The target was a two-component regulator histidine sensor kinase from Caballeronia, or possibly one domain of it: MMFLFVEDDENVAAAFAELAASLGHRADIARTGGEALQMAGQTRYDTVFMDIGLPDMDGRKLCEYIRCAGASNDACIVAVTGNQDFDAATSVQFDGCLRKPVTASQLTGTIDRC

The starting binder was a nanobody (VHH): QVQLQESGGGLVQPGGSLRLSCAASGFTSNVFMMSWVRQAPGEGREWVSYIVVEDGLTYYDDSVKGRFTIARDNVKNTLYLLMDSLKSDDTAVYYCTTLLRLPGSMRHRQVWGQGTQVTVSS

In silico complex, binder last:
């Protein structure tokens, strides 16, 4: 499967890419919302994992943009959050939610639900 | 409600240029994204470029990147697609489309123009 991981922390992004590879999947990494928008617009990803707190935009806005146009408009989109509860609008907008740090079992379970 | 009218299509030789326009009228306050989508005969729709109204963020398909430029005039409520270095593969009907955010909802309504033909041929 083809994944996009939207994460500005280089070490977290690298760990995710290694985890995805160990499960037989390919992952691309975007470090900003703008970069993610270009990549998801151009390449069809099966699943997008995104941090809500991106440096250049709200991840909820990014989710909305990806769903509306481009190659990944039908992707499964999963929010990744560090510490705060989802609000009701966020839980409706995303197909799932993971809390950091993300484990292999959480990743596998989320992929299966998508 | 929003209405869209495209113009500026036509016949042009390879390497030529065109400027497409899309005039938006009606209640445009709910428009959050405007796009150019093209469709060649027997093919699916392809998102060529789009712009997010509030942020000004843009997207370009790799096949047009560096050749096409999307721009929006907020005063005239007009979307443009500036097309340079046109190739025969760019031959298609080009549609302007907008997305309206529905009040109190995460849903969107898409509005399409009639399309304008672009033909790149010697």
């Amino acid at each position: 499967m083809m994944f996009l991981f939207v994460e500005d922390d280089e070490n977290v992004a690298a760990a995710f890419a290694e985890l995805a590879a160990s499960l037989g999947h390919r992952a691309d990494i975007a470090r900003t919302g703008g970069e993610a928008l270009q990549m998801a617009g151009q390449t069809r990803y099966d699943t997008v994992f995104m941090d809500i707190g991106l440096p250049d935009m709200d991840g909820r806005k990014l989710c909305e943009y990806i769903r509306c146009a481009g190659a990944s408009n039908d992707a499964c989109i999963v929010a990744v959050t560090g510490n705060q509860d989802f609000d009701a609008a966020t839980s409706v907008q995303f197909d799932g939610c993971l809390r950091k740090p993300v484990t292999a079992s959480q990743l596998t379970g989320t992929i299966d639900r998508c | 409600q929003v209405q869209l009218q495209e113009s500026g299509g036509g016949l042009v030789q390879p390497g030529g240029s065109l400027r497409l326009s899309c005039a938006a009228s009606g209640f445009t306050s709910n428009v959050f994204m405007m796009s150019w989508v093209r469709q060649a005969p027997g093919e699916g729709r392809e998102w060529v470029s789009y712009i997010v109204v509030e942020d000004g963020l843009t997207y370009y398909d790799d096949s047009v990147k560096g050749r096409f430029t999307i721009a929006r005039d907020n005063v005239k409520n007009t979307l443009y697609l500036l097309m340079d270095s046109l190739k025969s593969d760019d031959t298609a009907v080009y549609y302007c489309t907008t997305l309206l955010r529905l009040p109190g909802s995460m849903r969107h309504r898409q509005v399409w123009g009639q399309g304008t033909q672009v033909t790149v041929s010697s």

The site centered on two helical stretches of the target, one carrying L37, Q38, G41 and Q42 and the other K61, E64, Y65 and C68, plus the loop at A69 and G70. Every structure and binding outcome here was predicted by a model, and none was measured in the lab.

Each candidate was made from the template, meaning the best design up to that point. Residues are numbered sequentially along each chain, without an antibody numbering scheme.

## Candidate 1: T58S

In the binder's CDR2, T58 made a hydrogen bond from its backbone to target Q38. Introducing T58S lowered predicted binding, and the model could not place the binder reliably. Serine offers the same backbone, so that contact did not explain the loss.

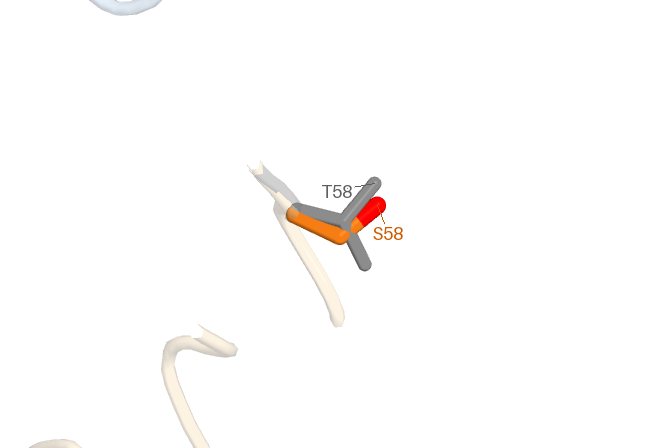
T58S overlaid on the template pose, with the old side chain gray and the new one orange; target residues, blue in other close-ups, are too distant to appear. Dashes in these pictures mark polar contacts in a single prediction; the text counts only contacts that most of the models share.

## Candidate 2: Y50S and V52I

Two CDR2 residues changed together: Y50, which rested on target A69, and V52, which lay against target Y65. For this binder, Y50S with V52I hindered predicted binding, and no dependable pose emerged. Losing the aromatic ring may have left a gap, or isoleucine may have crowded its neighbors.

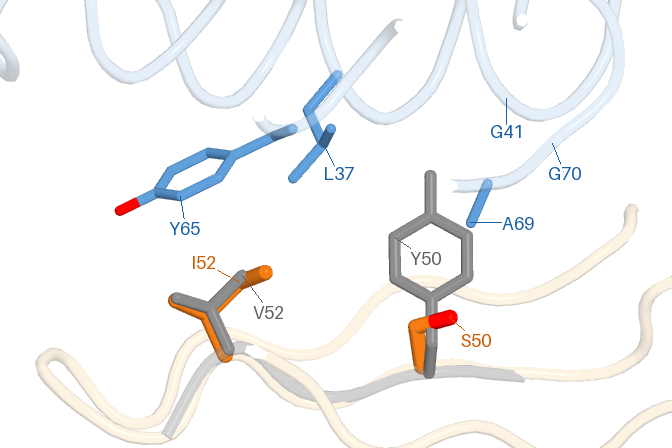
Y50S and V52I overlaid on the template pose, with target L37, G41, Y65, A69 and G70.

## Candidate 3: Y50V and H108N

Binder Y50 touched target A69, while H108 in CDR3 contacted target E64 and C68 and hydrogen-bonded to the glutamate. Compared with the template, Y50V with H108N produced looser predicted binding. The pose was uncertain. Both mutations shrank a contacting side chain, so either could have been responsible.

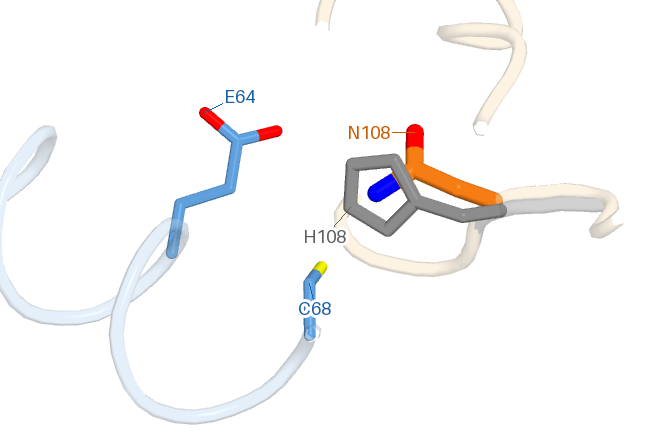
H108N overlaid on the template pose, with target E64 and C68.

## Candidate 4: F32R and E54Q

F32 in CDR1 lay across target E64, Y65 and C68, and E54 in CDR2 formed a salt bridge with target K61. Introducing F32R and E54Q reduced modelled binding and left the placement unresolved. A new charge at a packing position and the loss of a charge pair were both plausible costs.

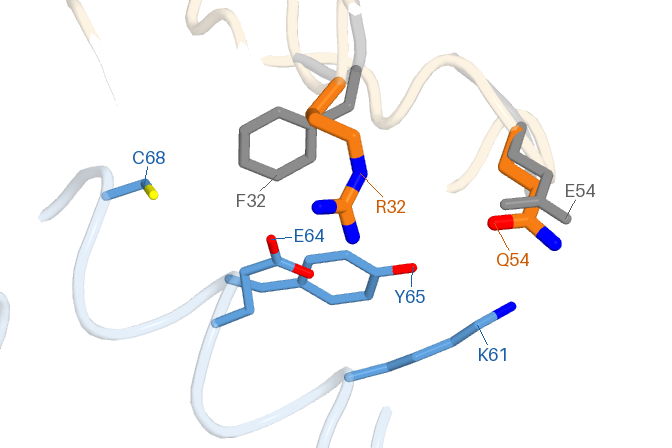
F32R and E54Q overlaid on the template pose, with target K61, E64, Y65 and C68.

## Candidate 5: M33P

M33 in CDR1 nestled against target Y65 and C68. M33P was predicted to hinder binding, so the starting design remained the template. There was no reliable pose to inspect, but proline restricts the backbone and lacks an amide hydrogen, which may have distorted this part of CDR1.

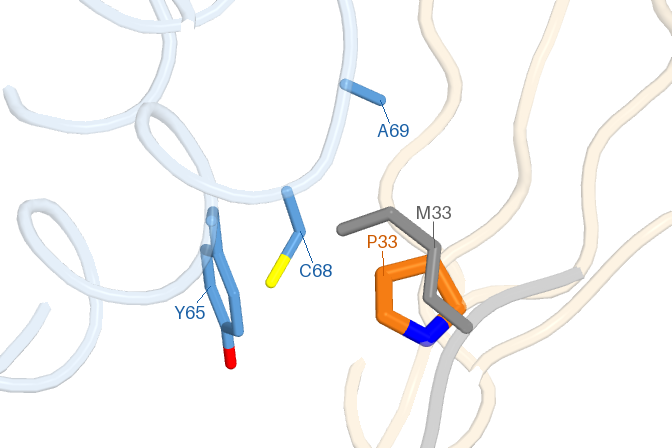
M33P overlaid on the template pose, with target Y65, C68 and A69.

## Candidate 6: F32V

This mutation replaced the binder's aromatic ring over target E64, Y65 and C68 with a small branched side chain. Against the template, F32V produced tighter predicted binding and was carried forward.

Valine reached the same target residues. Elsewhere, binder Y50 gained contact with target G70, and binder Y59 a hydrogen bond to target Q42. Binder D55 lost its hydrogen bond to target Y65, and binder H108 its contact with target C68. The smaller residue may have let the whole binding face settle more comfortably.

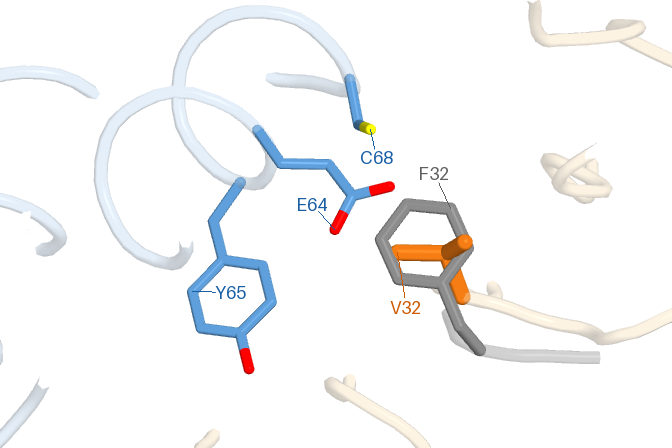
F32V with target E64, Y65 and C68.

## Candidate 7: E54Q and R101N

Binder E54 paired with target K61, and R101 in CDR3 formed a salt bridge with target E64. Introducing E54Q and R101N sharply lowered predicted binding, with no trustworthy pose. Neutral amides can make hydrogen bonds but cannot replace a charge pair, so lost electrostatic attraction was a likely cause.

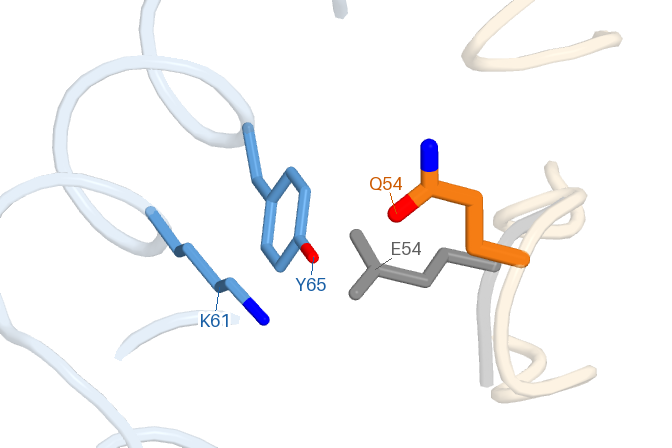
E54Q overlaid on the template pose, with target K61 and Y65.

## Candidate 8: R101N

Here the binder arginine that bridged to target E64 changed alone. For this binder, R101N severely hindered predicted binding, and the pose was again unresolved. This mutation was therefore enough for a large loss, probably because asparagine has neither the charge nor the reach of arginine.

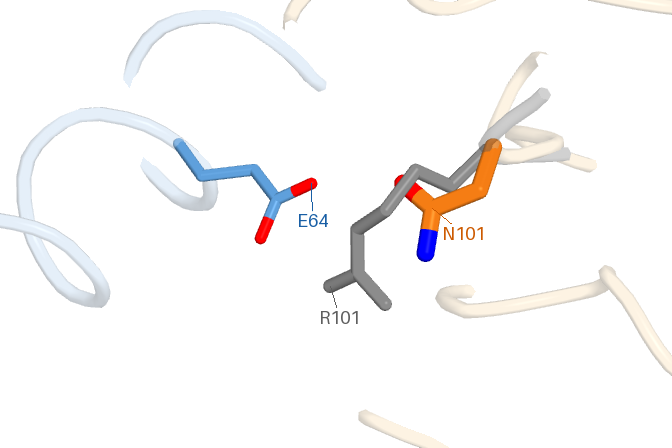
R101N overlaid on the template pose, with target E64.

## Candidate 9: M33V and M106Q

Binder M33 touched target Y65 and C68, and M106 in CDR3 leaned on target Q93. Compared with the template, M33V with M106Q gave tighter computed binding, and both joined F32V in the new template.

V33 kept only the contact with target C68, and Q106 had no consistent partner. Framework residue D61 gained a hydrogen bond to target Q42. A compact valine may have fitted better, and glutamine may have suited an exposed position, but this candidate could not separate the two.

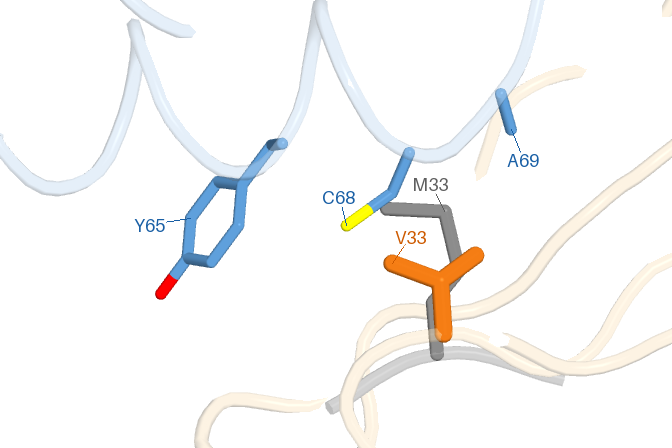
M33V with target Y65, C68 and A69.

## Candidate 10: E54L

Binder E54 supplied the negative charge opposite target K61. Introducing E54L greatly reduced predicted binding, and the model found no convincing placement. Leucine would remove the salt bridge and put a nonpolar group beside a charged lysine, which likely explained the drop.

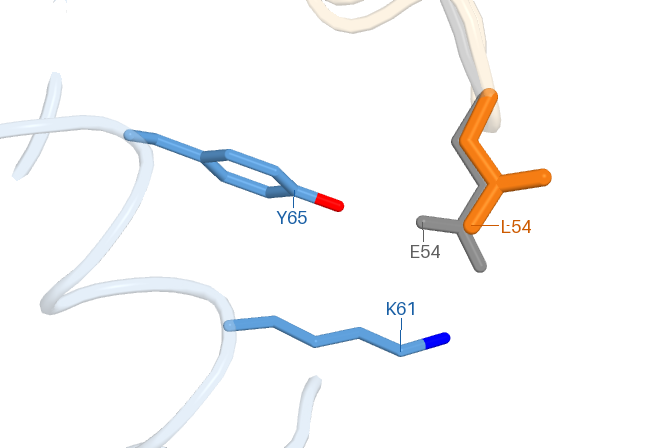
E54L overlaid on the template pose, with target K61 and Y65.

## Candidate 11: R101K

This mutation exchanged the binder's partner for target E64 for another positive residue. R101K hindered modelled binding. Lysine held no lasting contact with the target, and binder Y50 and L57 both lost touch with target L37. Charge alone was apparently insufficient: the longer reach of arginine and its broad hydrogen-bonding tip probably mattered too.

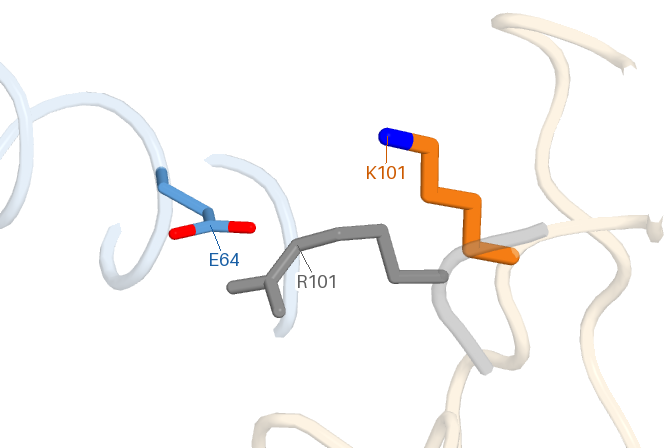
R101K with target E64.

## Candidate 12: L57F

L57 in CDR2 sat against target L37. Relative to the template, L57F produced looser predicted binding.

The ring touched target G34 as well as L37, but binder Y50 lost its own contact with that leucine. Binder Y59 and D61 also lost their hydrogen bonds to target Q42, while binder D62 gained one. The extra bulk may have bought a local contact at its neighbors' expense.

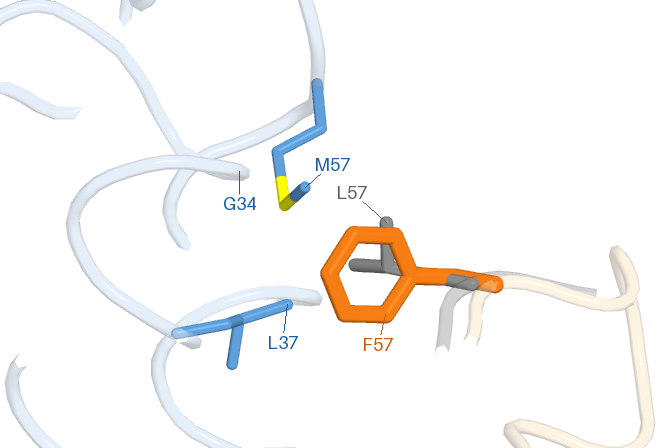
L57F with target G34, L37 and M57.

## Candidate 13: L57F and Y59F

Binder L57 touched target L37. Nearby in CDR2, Y59 covered target Q38, G41 and Q42, hydrogen-bonding to Q42 and the G41 backbone. Introducing L57F and Y59F left predicted binding about the same, and neither was kept.

F57 reached target G34, L37 and M57, while F59 kept the tyrosine's packing without its hydrogen bonds. Binder Y50 again lost target L37. Since L57F alone had fared worse, removing the hydroxyl seemed to offset its cost, perhaps by giving the rings room to adjust.

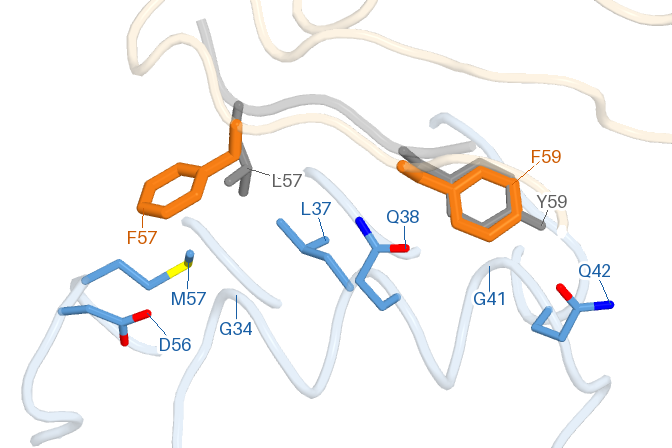
L57F and Y59F with target G34, L37, Q38, G41, Q42 and M57.

## Candidate 14: Y50L

In the template, binder Y50 spanned target L37, A69 and G70. For this binder, Y50L strongly hindered predicted binding, leaving no reliable pose. Leucine is hydrophobic but probably could not cover the same span as a flat ring. This fitted the earlier losses with serine and valine, although those came with second mutations.

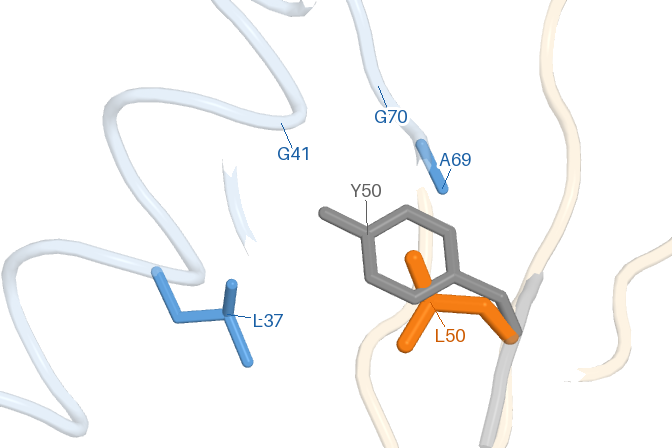
Y50L overlaid on the template pose, with target L37, G41, A69 and G70.

## Candidate 15: H108N

By this stage, binder H108 had no persistent contact with the target. Compared with the template, H108N produced tighter predicted binding and was kept.

Asparagine had no persistent contact either, so the interface offered no direct explanation. An effect on CDR3 shape was possible. The same mutation had been part of the loss in candidate 3, where Y50V or the different template may have masked its value.

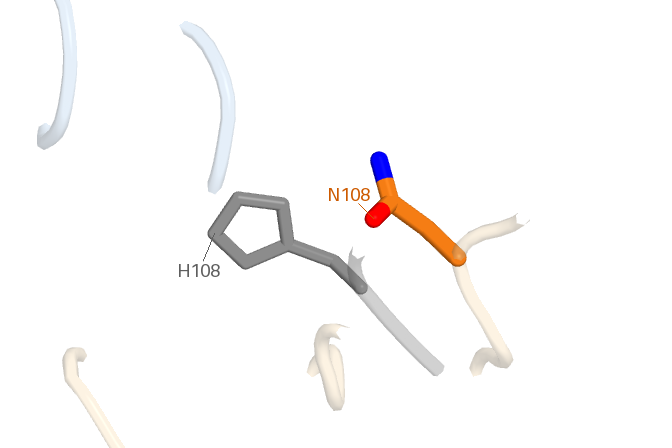
H108N with the old binder overlaid on the new pose and no target residue near enough to draw.

## Candidate 16: Q106M

Binder Q106 had no regular target partner, and this mutation restored the starting methionine. Introducing Q106M lowered predicted binding steeply, and the placement became uncertain. That supported a real role for glutamine on this template, though contacts did not explain it. A polar residue may have favored a more suitable loop conformation.

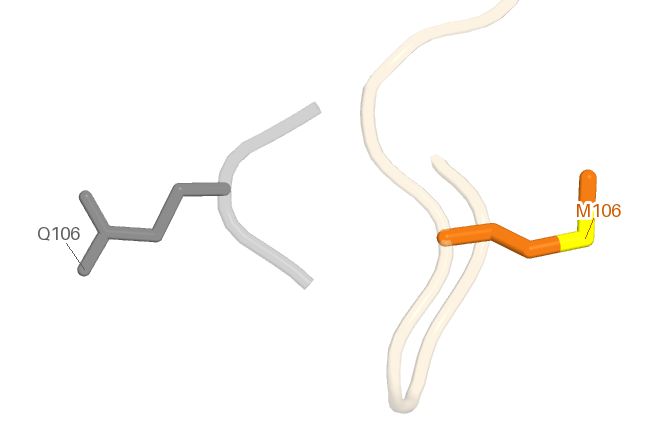
Q106M overlaid on the template pose, with no target residue near enough to draw.

## Candidate 17: S35I

S35, at the end of CDR1, only grazed target A69. S35I was predicted to hinder binding badly. The binder adopted a different pose, in which isoleucine made no stable target contact. The larger branched side chain may have disturbed the residues that shape the binding face.

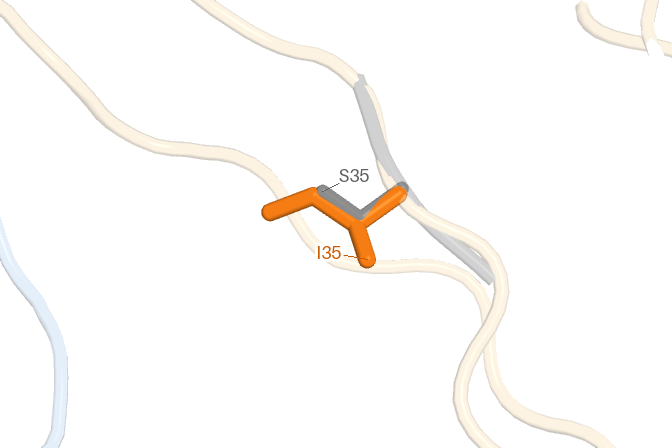
S35I with the old binder overlaid on the new pose and no target residue near enough to draw.

## Candidate 18: L99H

L99 in CDR3 rested on target C68. Against the template, L99H produced tighter predicted binding and was adopted.

Histidine kept that packing and added a hydrogen bond to the backbone of target C68. Binder Y50 also gained one to the backbone of target A69. The likely advantage was a ring that could both cover the surface and satisfy a polar backbone group, which a leucine side chain cannot do.

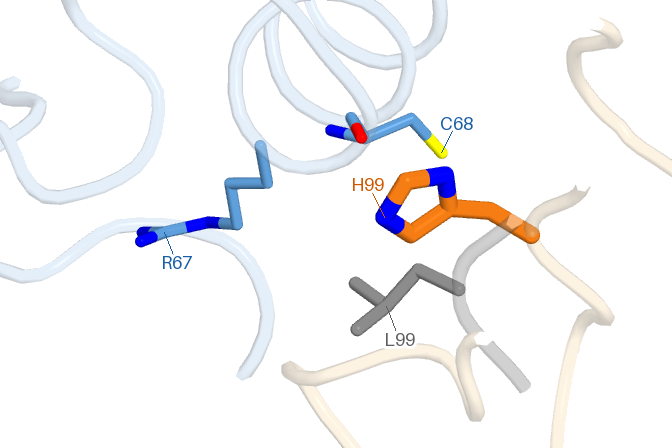
L99H with target R67 and C68.

## The resulting design

The best design was candidate 18, carrying F32V, M33V, L99H, M106Q and H108N: QVQLQESGGGLVQPGGSLRLSCAASGFTSNVVVMSWVRQAPGEGREWVSYIVVEDGLTYYDDSVKGRFTIARDNVKNTLYLLMDSLKSDDTAVYYCTTHLRLPGSQRNRQVWGQGTQVTVSS

Its predicted binding was far better than that of the start, and its interface was modelled with confidence. In this complex, binder Q106 touched target V92 and Q93 and hydrogen-bonded to the V92 backbone, while binder N108 lay against target C68.

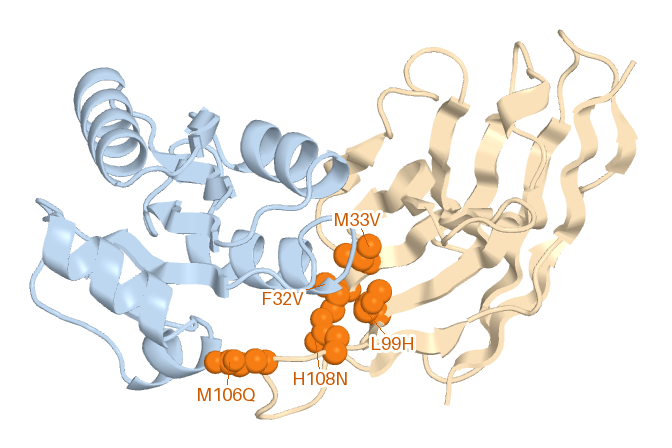
The whole final complex, with the target pale blue, the binder pale orange and side chains that differ from the start as orange spheres.

## What this target wants

The predictions favored compact nonpolar residues and small polar groups around target C68. That meant valine at binder position 32, a hydrogen-bonding histidine at 99 and asparagine at 108. Valine also served at 33, though it was never tested alone. Toward target V92 and Q93, glutamine was preferred to methionine at binder 106.

They also favored keeping both salt bridges, binder E54 to target K61 and binder R101 to target E64. Aromatic rings carried much of the remaining interface, with binder Y50 across target L37, A69 and G70, and binder Y59 over target Q38, G41 and Q42. Phenylalanine was tolerated at 59 alongside L57F.

The binder changes to avoid, on these predictions, were neutralizing either salt bridge, swapping R101 for lysine, shrinking Y50, and adding bulk at 35 or at 57 alone. Proline at 33 and even the conservative T58S were also disfavored.